Biochemist: The target is the putative HTH-type transcriptional regulator YurK from Actinomycetes, possibly only one domain of it.
Target sequence: MGDALEGPEPLHKQIAGIMRRRIQDGTYRPNQRVPSESELCDEFDVSRRTVRAAYAILAEEELIVTSPGRGTFVRVPPE
Starting nanobody: QVQLQESGGGLVQAGGSLRLSCAASGTDFSSYVFGWYRQAPGKQREWVAGISRRGRAYYADFVKGRFTISRDNAKNTVFLQMNSLKPEDTAVYYCNRWLENPYEEQSPWGKGTQVTVSS
Residues are numbered sequentially along each chain. Both the structures and the verdicts on binding here are computed; no affinity was measured. Take the first step, at Leu99 in the nanobody's CDR3: does Leu99→Ile do anything to predicted binding at all?

Structural biologist: Not really; it's predicted to be neutral, so the working design keeps Leu99. That leucine rests against the target's Pro10, while its backbone hydrogen-bonds with the backbone of the target's Leu11. Isoleucine does both in the model. The two side chains are equally greasy and the same size, which probably explains the tie.

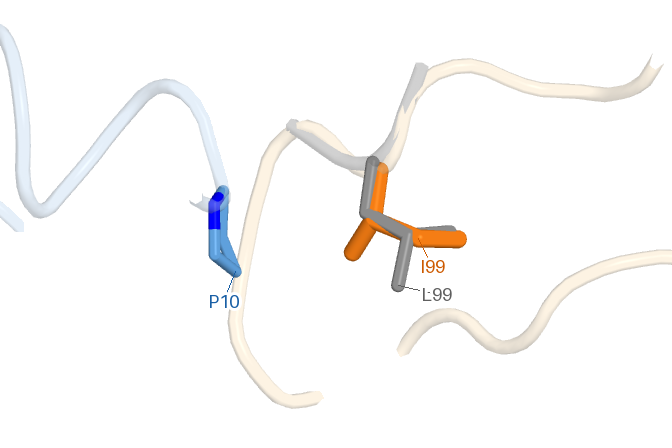
Close-up of Leu99→Ile, with the old side chain in gray, the new one in orange and the target's Pro10 in blue. Dashes in these pictures mark polar contacts in a single prediction; a bond that most other predictions lack is treated as absent in the text.

Biochemist: The same position, with a much larger side chain: Leu99→Trp. Pick the right word for its predicted binding: stronger or weaker?

Structural biologist: Neither; the prediction puts it about equal, and Leu99 stays. Tryptophan still covers the target's Pro10 and keeps the backbone pairing with Leu11. Elsewhere the contacts shuffle. The binder's Arg53 gains a hydrogen bond to the backbone of the target's Val46, and Tyr58 reaches Ala4, but Pro102 loses its contact with Ala53. My inference is that this spot accepts a bulky aromatic because it is still a nonpolar group against a proline.

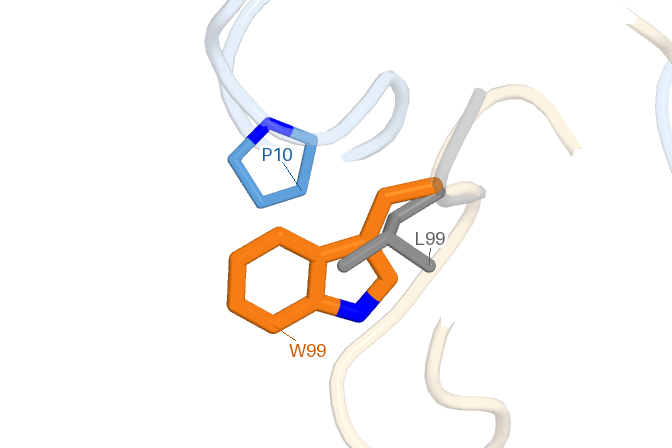
Close-up of Leu99→Trp beside the target's Pro10.

Biochemist: Now CDR2, where the binder's Ser52 sits against the target's Asp45. Does Ser52→Phe weaken predicted binding?

Structural biologist: Yes, it does, plainly, and the working design keeps its serine. Ser52 is small, touches Asp45 and hydrogen-bonds to it. With phenylalanine, the model no longer settles on a pose it can trust, so there are no new contacts to read. The likely reason is that phenylalanine is bulky and has no polar group to offer an acidic residue.

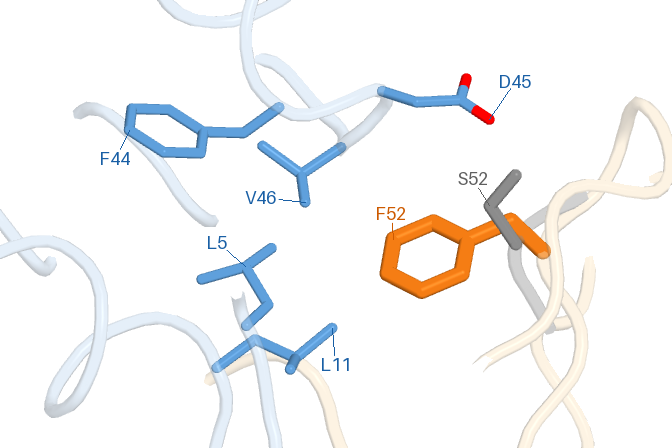
Close-up of Ser52→Phe, with the target's Leu5, Leu11, Phe44, Asp45 and Val46.

Biochemist: Next door in CDR2 is Arg53, which only grazes the target's Asp45, Val46 and Ser47. How would Arg53→Ser change the predicted interaction?

Structural biologist: It likely wouldn't change it, so Arg53 stays in the working design. Serine is too short to keep a steady contact. In the model, the binder's Arg56 now leans on Asp45, while Asn101 loses its contacts with the target's Thr50, including a hydrogen bond. Since the arginine had only a light touch to begin with, there was perhaps little to lose.

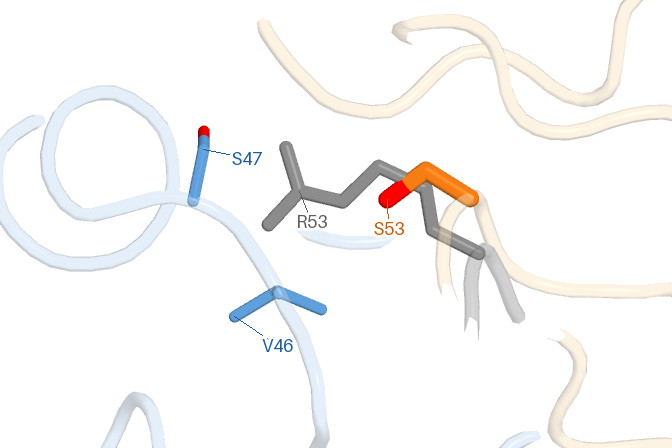
Close-up of Arg53→Ser near the target's Val46 and Ser47.

Biochemist: Back to Leu99 in CDR3, this time with a charged side chain. Is binding to the target enhanced by the Leu99→Glu variant, as predicted?

Structural biologist: No, it's predicted to be diminished, and Leu99 remains. The leucine's contact with the target's Pro10 can't be traced in the variant, because the model gives no reliable placement. Isoleucine and tryptophan, both uncharged and largely nonpolar, were tolerated here. The negative charge is therefore the probable problem, sitting against a proline with the target's Glu9 next to it in sequence.

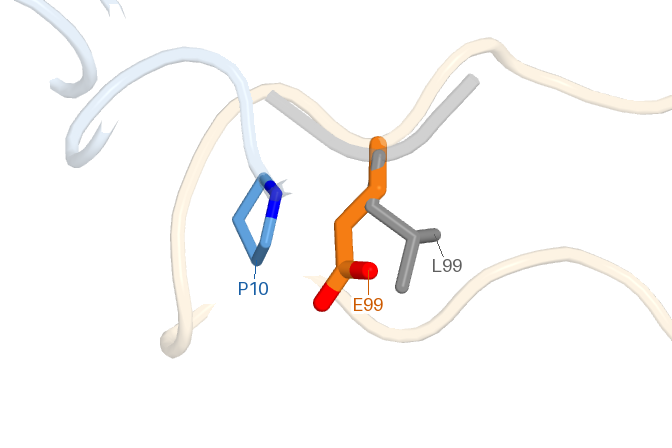
Close-up of Leu99→Glu beside the target's Pro10.

Biochemist: Asn101, also in CDR3, lies against the target's Arg49 and Thr50 and hydrogen-bonds to Thr50. Would Asn101→Thr be a gain or a loss for predicted binding?

Structural biologist: A loss, and a plain one; the working design keeps Asn101. Threonine can also form hydrogen bonds, yet the model finds no dependable pose for it. Being polar is apparently not enough here. Threonine lacks asparagine's amide group, and that is my best guess at what is missed.

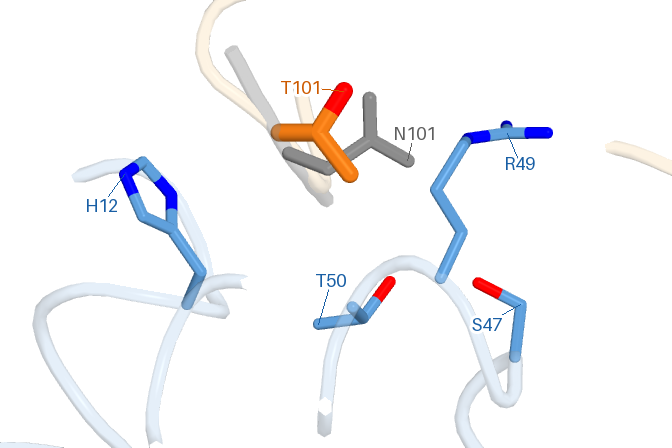
Close-up of Asn101→Thr, with the target's His12, Ser47, Arg49 and Thr50.

Biochemist: In CDR2, the binder's Tyr58 packs against the target's Leu5. Does Tyr58→Arg do anything to predicted binding?

Structural biologist: Yes, it's expected to weaken it, so Tyr58 stays. The tyrosine lays an aromatic ring against a greasy leucine. Arginine brings a flexible, charged chain instead, and the predicted complex loses its definition. A charge is probably a poor partner for Leu5, even with the target's acidic Glu6 close by.

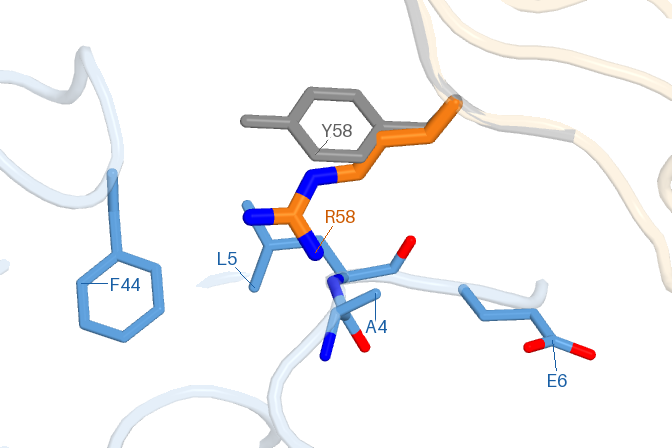
Close-up of Tyr58→Arg, the variant laid onto the earlier design's pose, with the target's Ala4, Leu5, Glu6 and Phe44.

Biochemist: Asn101 again, now with a side chain that has no polar group: Asn101→Val. Stronger or weaker, by the prediction?

Structural biologist: Weaker, and Asn101 stays put. Valine can't make the side-chain hydrogen bond to the target's Thr50, and the model again fails to commit to a pose. Threonine and valine have in common that neither carries the amide, so the same inference covers both.

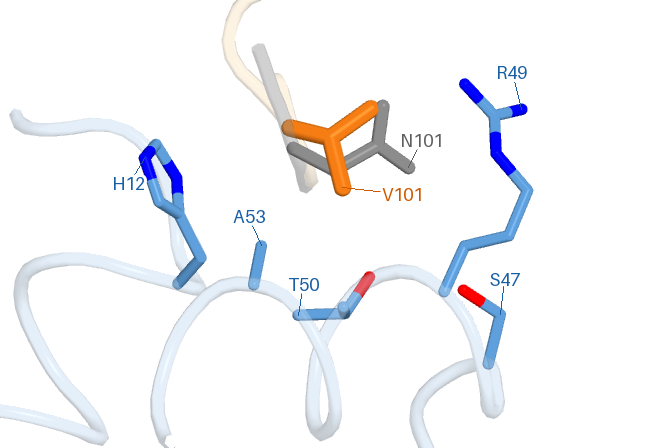
Close-up of Asn101→Val, with the target's His12, Ser47, Arg49, Thr50 and Ala53.

Biochemist: Glu100 is a busy CDR3 residue. Its side chain hydrogen-bonds to the target's Thr50 and to the backbone of Ser47, while its own backbone bonds to His12. Does Glu100→His weaken predicted binding?

Structural biologist: Yes, it does, and the working design holds on to Glu100. None of those contacts can be confirmed in the variant, whose pose is uncertain. Histidine is polar, but it lacks the carboxylate that served both Thr50 and Ser47. Losing that group is the likeliest cause.

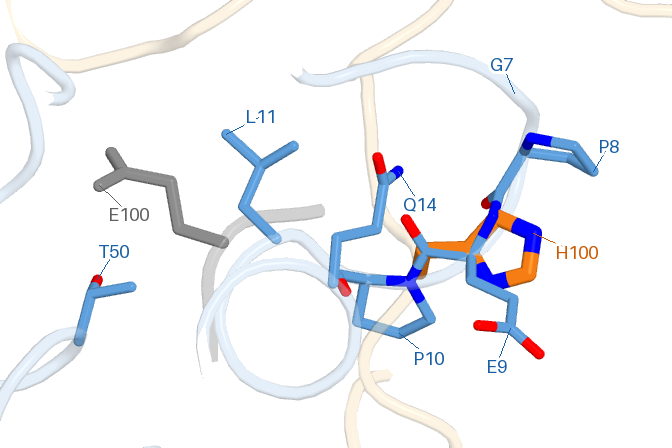
Close-up of Glu100→His, the variant laid onto the earlier design's pose, with the target's Gly7, Pro8, Glu9, Pro10, Leu11, Gln14 and Thr50.

Biochemist: Back at position 58 in CDR2, one aromatic replaces another: Tyr58→Trp. How would that change the predicted interaction?

Structural biologist: It would strengthen it, so Trp58 joins the working design. Tyrosine packed against the target's Leu5 alone. Tryptophan keeps Leu5 and also reaches Phe44. A larger aromatic surface shared with two greasy target residues is the probable source of the gain.

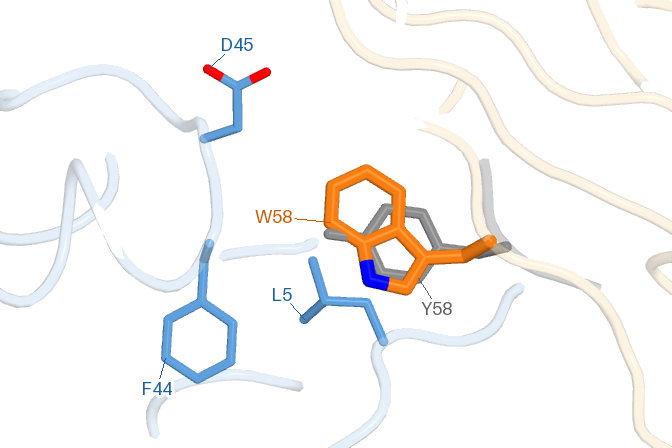
Close-up of Tyr58→Trp, with the target's Leu5, Phe44 and Asp45.

Biochemist: With Trp58 in place, Leu99→Ile is tried once more in CDR3. Is predicted binding enhanced by the variant?

Structural biologist: Yes, enhanced, and the working design now carries Ile99 as well as Trp58. The contacts don't say why. Leucine and isoleucine both cover the target's Pro10, and both keep the backbone pairing with Leu11. The same mutation was neutral when position 58 was tyrosine, so its value may depend on its surroundings, or the difference may be near the limit of what the prediction can resolve.

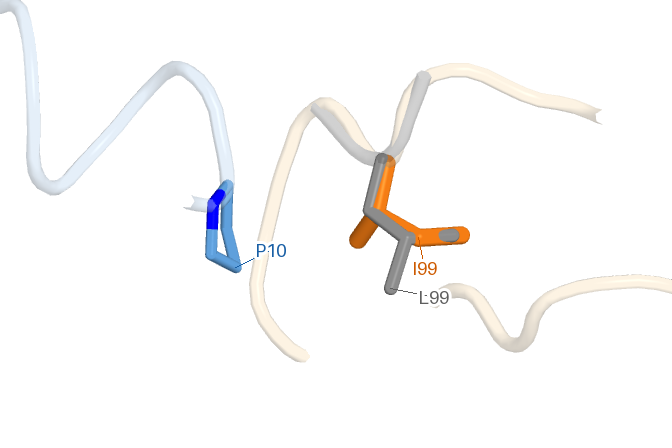
Close-up of Leu99→Ile in the design carrying Trp58, beside the target's Pro10.

Biochemist: Further along CDR3, the binder's Pro102 sits against the target's His12 and Ala53. Would Pro102→Leu be a gain or a loss for predicted binding?

Structural biologist: A loss, and a large one; Pro102 stays. Leucine is nonpolar too, so greasiness alone doesn't seem to be what matters. Proline's ring stiffens the backbone and leucine's side chain doesn't, so the loop may lose its shape. That is only an inference, since the variant has no trustworthy pose to inspect.

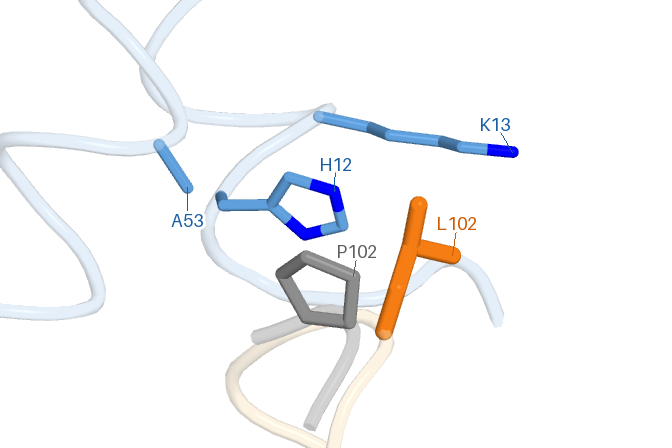
Close-up of Pro102→Leu, with the target's His12, Lys13 and Ala53.

Biochemist: CDR1 comes in with Val33, which makes only a glancing contact with the target's Leu11. Does Val33→Phe do anything to predicted binding?

Structural biologist: Yes, it strengthens it by a wide margin, and Phe33 enters the working design. The ring now packs firmly against both Leu11 and Val46 of the target. The binder's Arg54 gives up some packing on Asp45, evidently at little cost. The larger nonpolar side chain probably fills space between two greasy residues that valine was too small to reach.

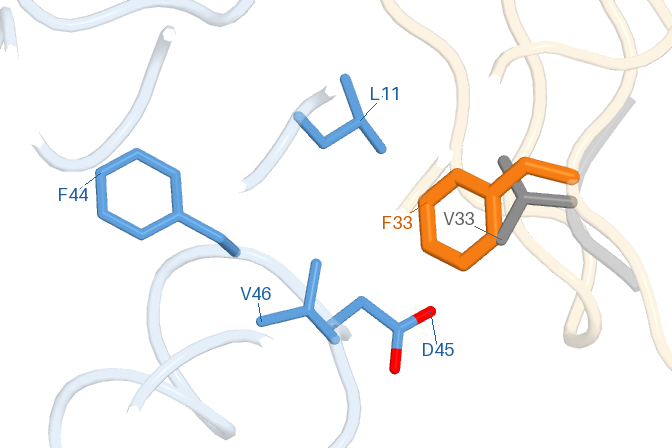
Close-up of Val33→Phe, with the target's Leu11, Phe44, Asp45 and Val46.

Biochemist: Glu105 lies late in CDR3 and has no steady contact with the target. Pick a word for the predicted binding of Glu105→Lys: stronger or weaker?

Structural biologist: Neither; it comes out about equal, and Glu105 is kept. The mutation flips a negative charge to a positive one, but lysine finds no steady target contact either. The side chain is probably too far from the target for its charge to matter much.

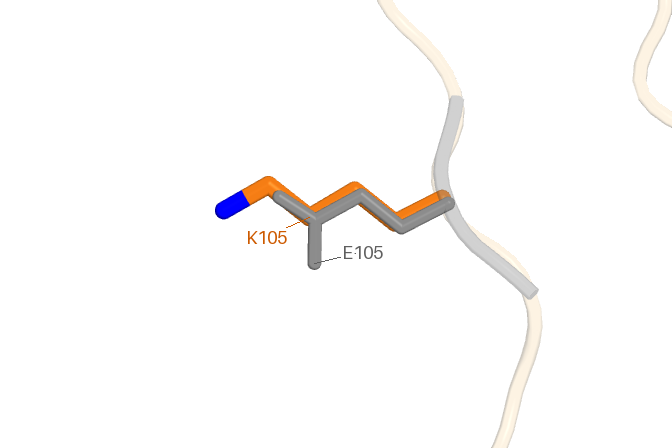
Close-up of Glu105→Lys, with no target residue close enough to be drawn.

Biochemist: In CDR2, the side chain of Arg56 hydrogen-bonds to the backbone of the target's Glu43. Does Arg56→Tyr weaken predicted binding?

Structural biologist: Yes, and severely, so Arg56 stays. Tyrosine could in principle form a hydrogen bond, but the model can't place it with confidence. What it certainly lacks is the positive charge. This stretch of the target holds Asp42, Glu43 and Asp45, so losing that charge is a reasonable explanation.

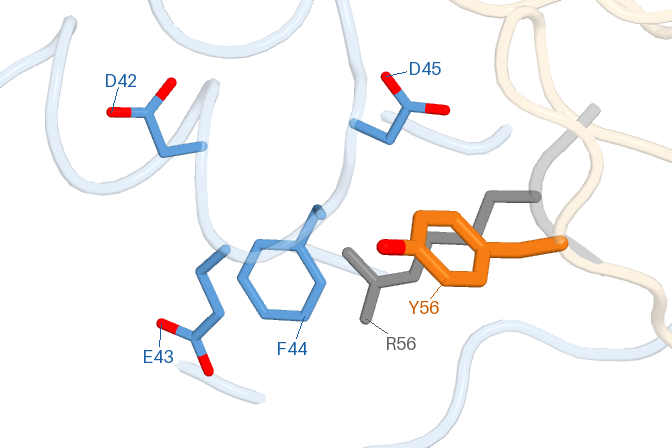
Close-up of Arg56→Tyr, with the target's Asp42, Glu43, Phe44 and Asp45.

Biochemist: Tyr103 in CDR3 packs against the target's Arg49. How would Tyr103→Leu change the predicted interaction?

Structural biologist: It likely wouldn't change it, and Tyr103 remains. Leucine still packs against Arg49. The contact seems to need some nonpolar bulk rather than an aromatic ring.

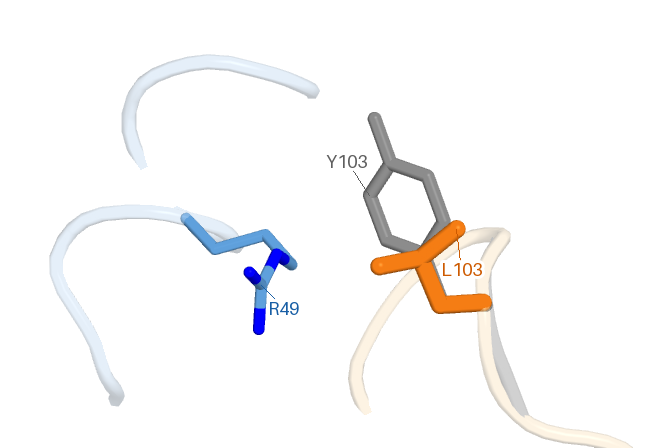
Close-up of Tyr103→Leu beside the target's Arg49.

Biochemist: Position 33 in CDR1 now holds phenylalanine, packed on the target's Leu11 and Val46. Is predicted binding enhanced by Phe33→Lys?

Structural biologist: No, it's greatly diminished, and Phe33 stays. Lysine swaps the ring for a charged chain, and the confident pose disappears. The target's Asp45 is nearby, but a possible attraction to it evidently doesn't make up for the loss. The likely reason is that a charge sits badly between Leu11 and Val46.

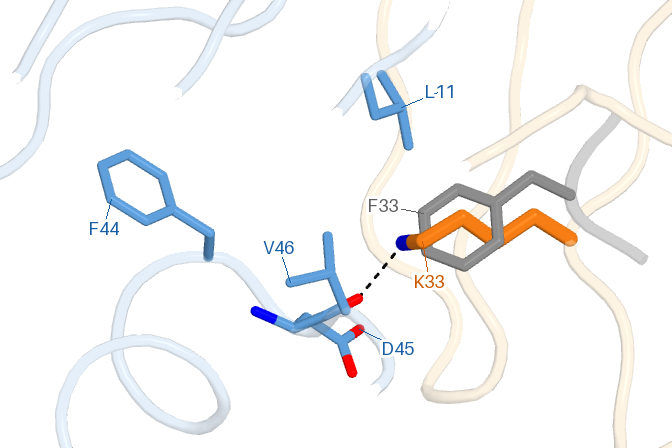
Close-up of Phe33→Lys, with the target's Leu11, Phe44, Asp45 and Val46.

Biochemist: Tyr103 once more, with a still smaller side chain. Would Tyr103→Val be a gain or a loss for predicted binding?

Structural biologist: Neither one, so the working design is unchanged. Valine also keeps its packing on the target's Arg49. Tyrosine, leucine and valine all rank alike here, which suggests that the size of this side chain matters little.

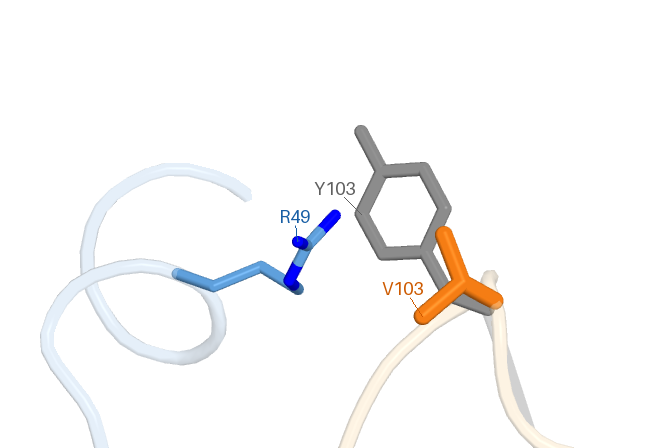
Close-up of Tyr103→Val beside the target's Arg49.

Biochemist: Arg53→Ser also returns, now alongside Phe33, Trp58 and Ile99. Does it do anything to predicted binding?

Structural biologist: Yes, it weakens it badly, and Arg53 is kept. The contacts don't explain this. Arg53 was only brushing the target's Asp45, Val46 and Ser47, and in the variant the binder's Arg54 and Arg56 both pack on Asp45. Losing a positive charge near Asp45 may contribute, but the same mutation was neutral in the starting design, so the cause stays open.

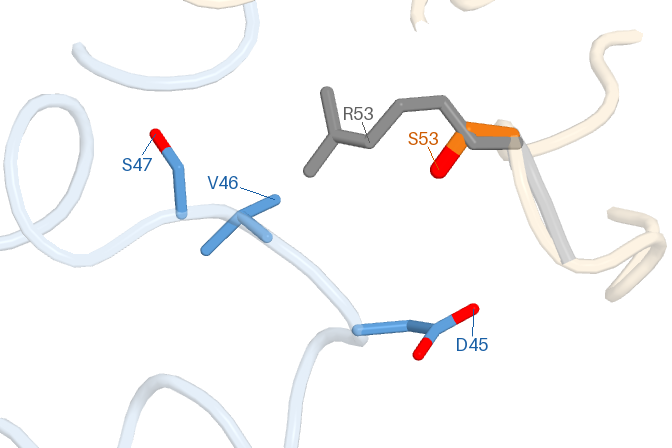
Close-up of Arg53→Ser in the design carrying Phe33, Trp58 and Ile99, with the target's Asp45, Val46 and Ser47.

Biochemist: Which design stands as the best overall?

Structural biologist: The one with Val33→Phe + Tyr58→Trp + Leu99→Ile, predicted to bind far better than the starting nanobody.
Final design: QVQLQESGGGLVQAGGSLRLSCAASGTDFSSYFFGWYRQAPGKQREWVAGISRRGRAWYADFVKGRFTISRDNAKNTVFLQMNSLKPEDTAVYYCNRWIENPYEEQSPWGKGTQVTVSS

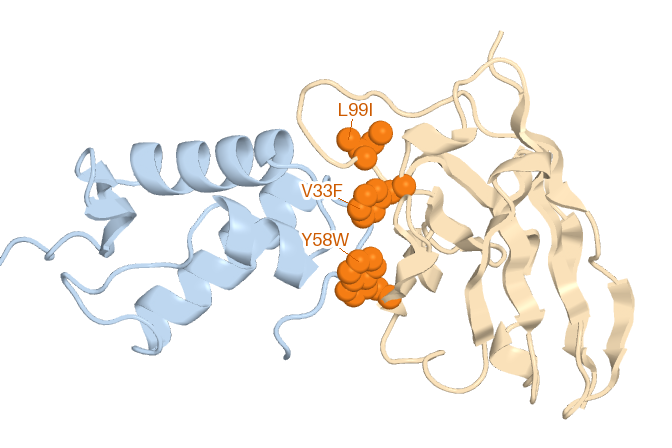
The whole final complex, with the target in pale blue, the binder in pale orange and the side chains that differ from the start as orange spheres.

Biochemist: What, then, does this target want from a binder?

Structural biologist: The predictions favor large aromatics where the target is greasy: phenylalanine at 33, against Leu11 and Val46, and tryptophan at 58, against Leu5 and Phe44. A charged side chain fails at both. Position 99, facing Pro10, wants an uncharged, nonpolar side chain. Glutamate fails there, while isoleucine's edge over leucine appears only once Trp58 is present.

Around the target's acidic Asp45 and Glu43, the predictions favor a small polar serine at 52 and an arginine at 56. Arginine at 53 is the safer choice, though its importance varies with the background. Arg54 forms a salt bridge with Asp45 but was never varied, so its worth is untested.

In CDR3, Glu100 and Asn101 appear to need their particular polar groups, since the substitutes tried were all worse. Pro102 is best left alone. Position 103 is forgiving as long as something nonpolar covers Arg49, and position 105 looks free to change. Above all, avoid charges on the greasy patches, and avoid bulk at position 52.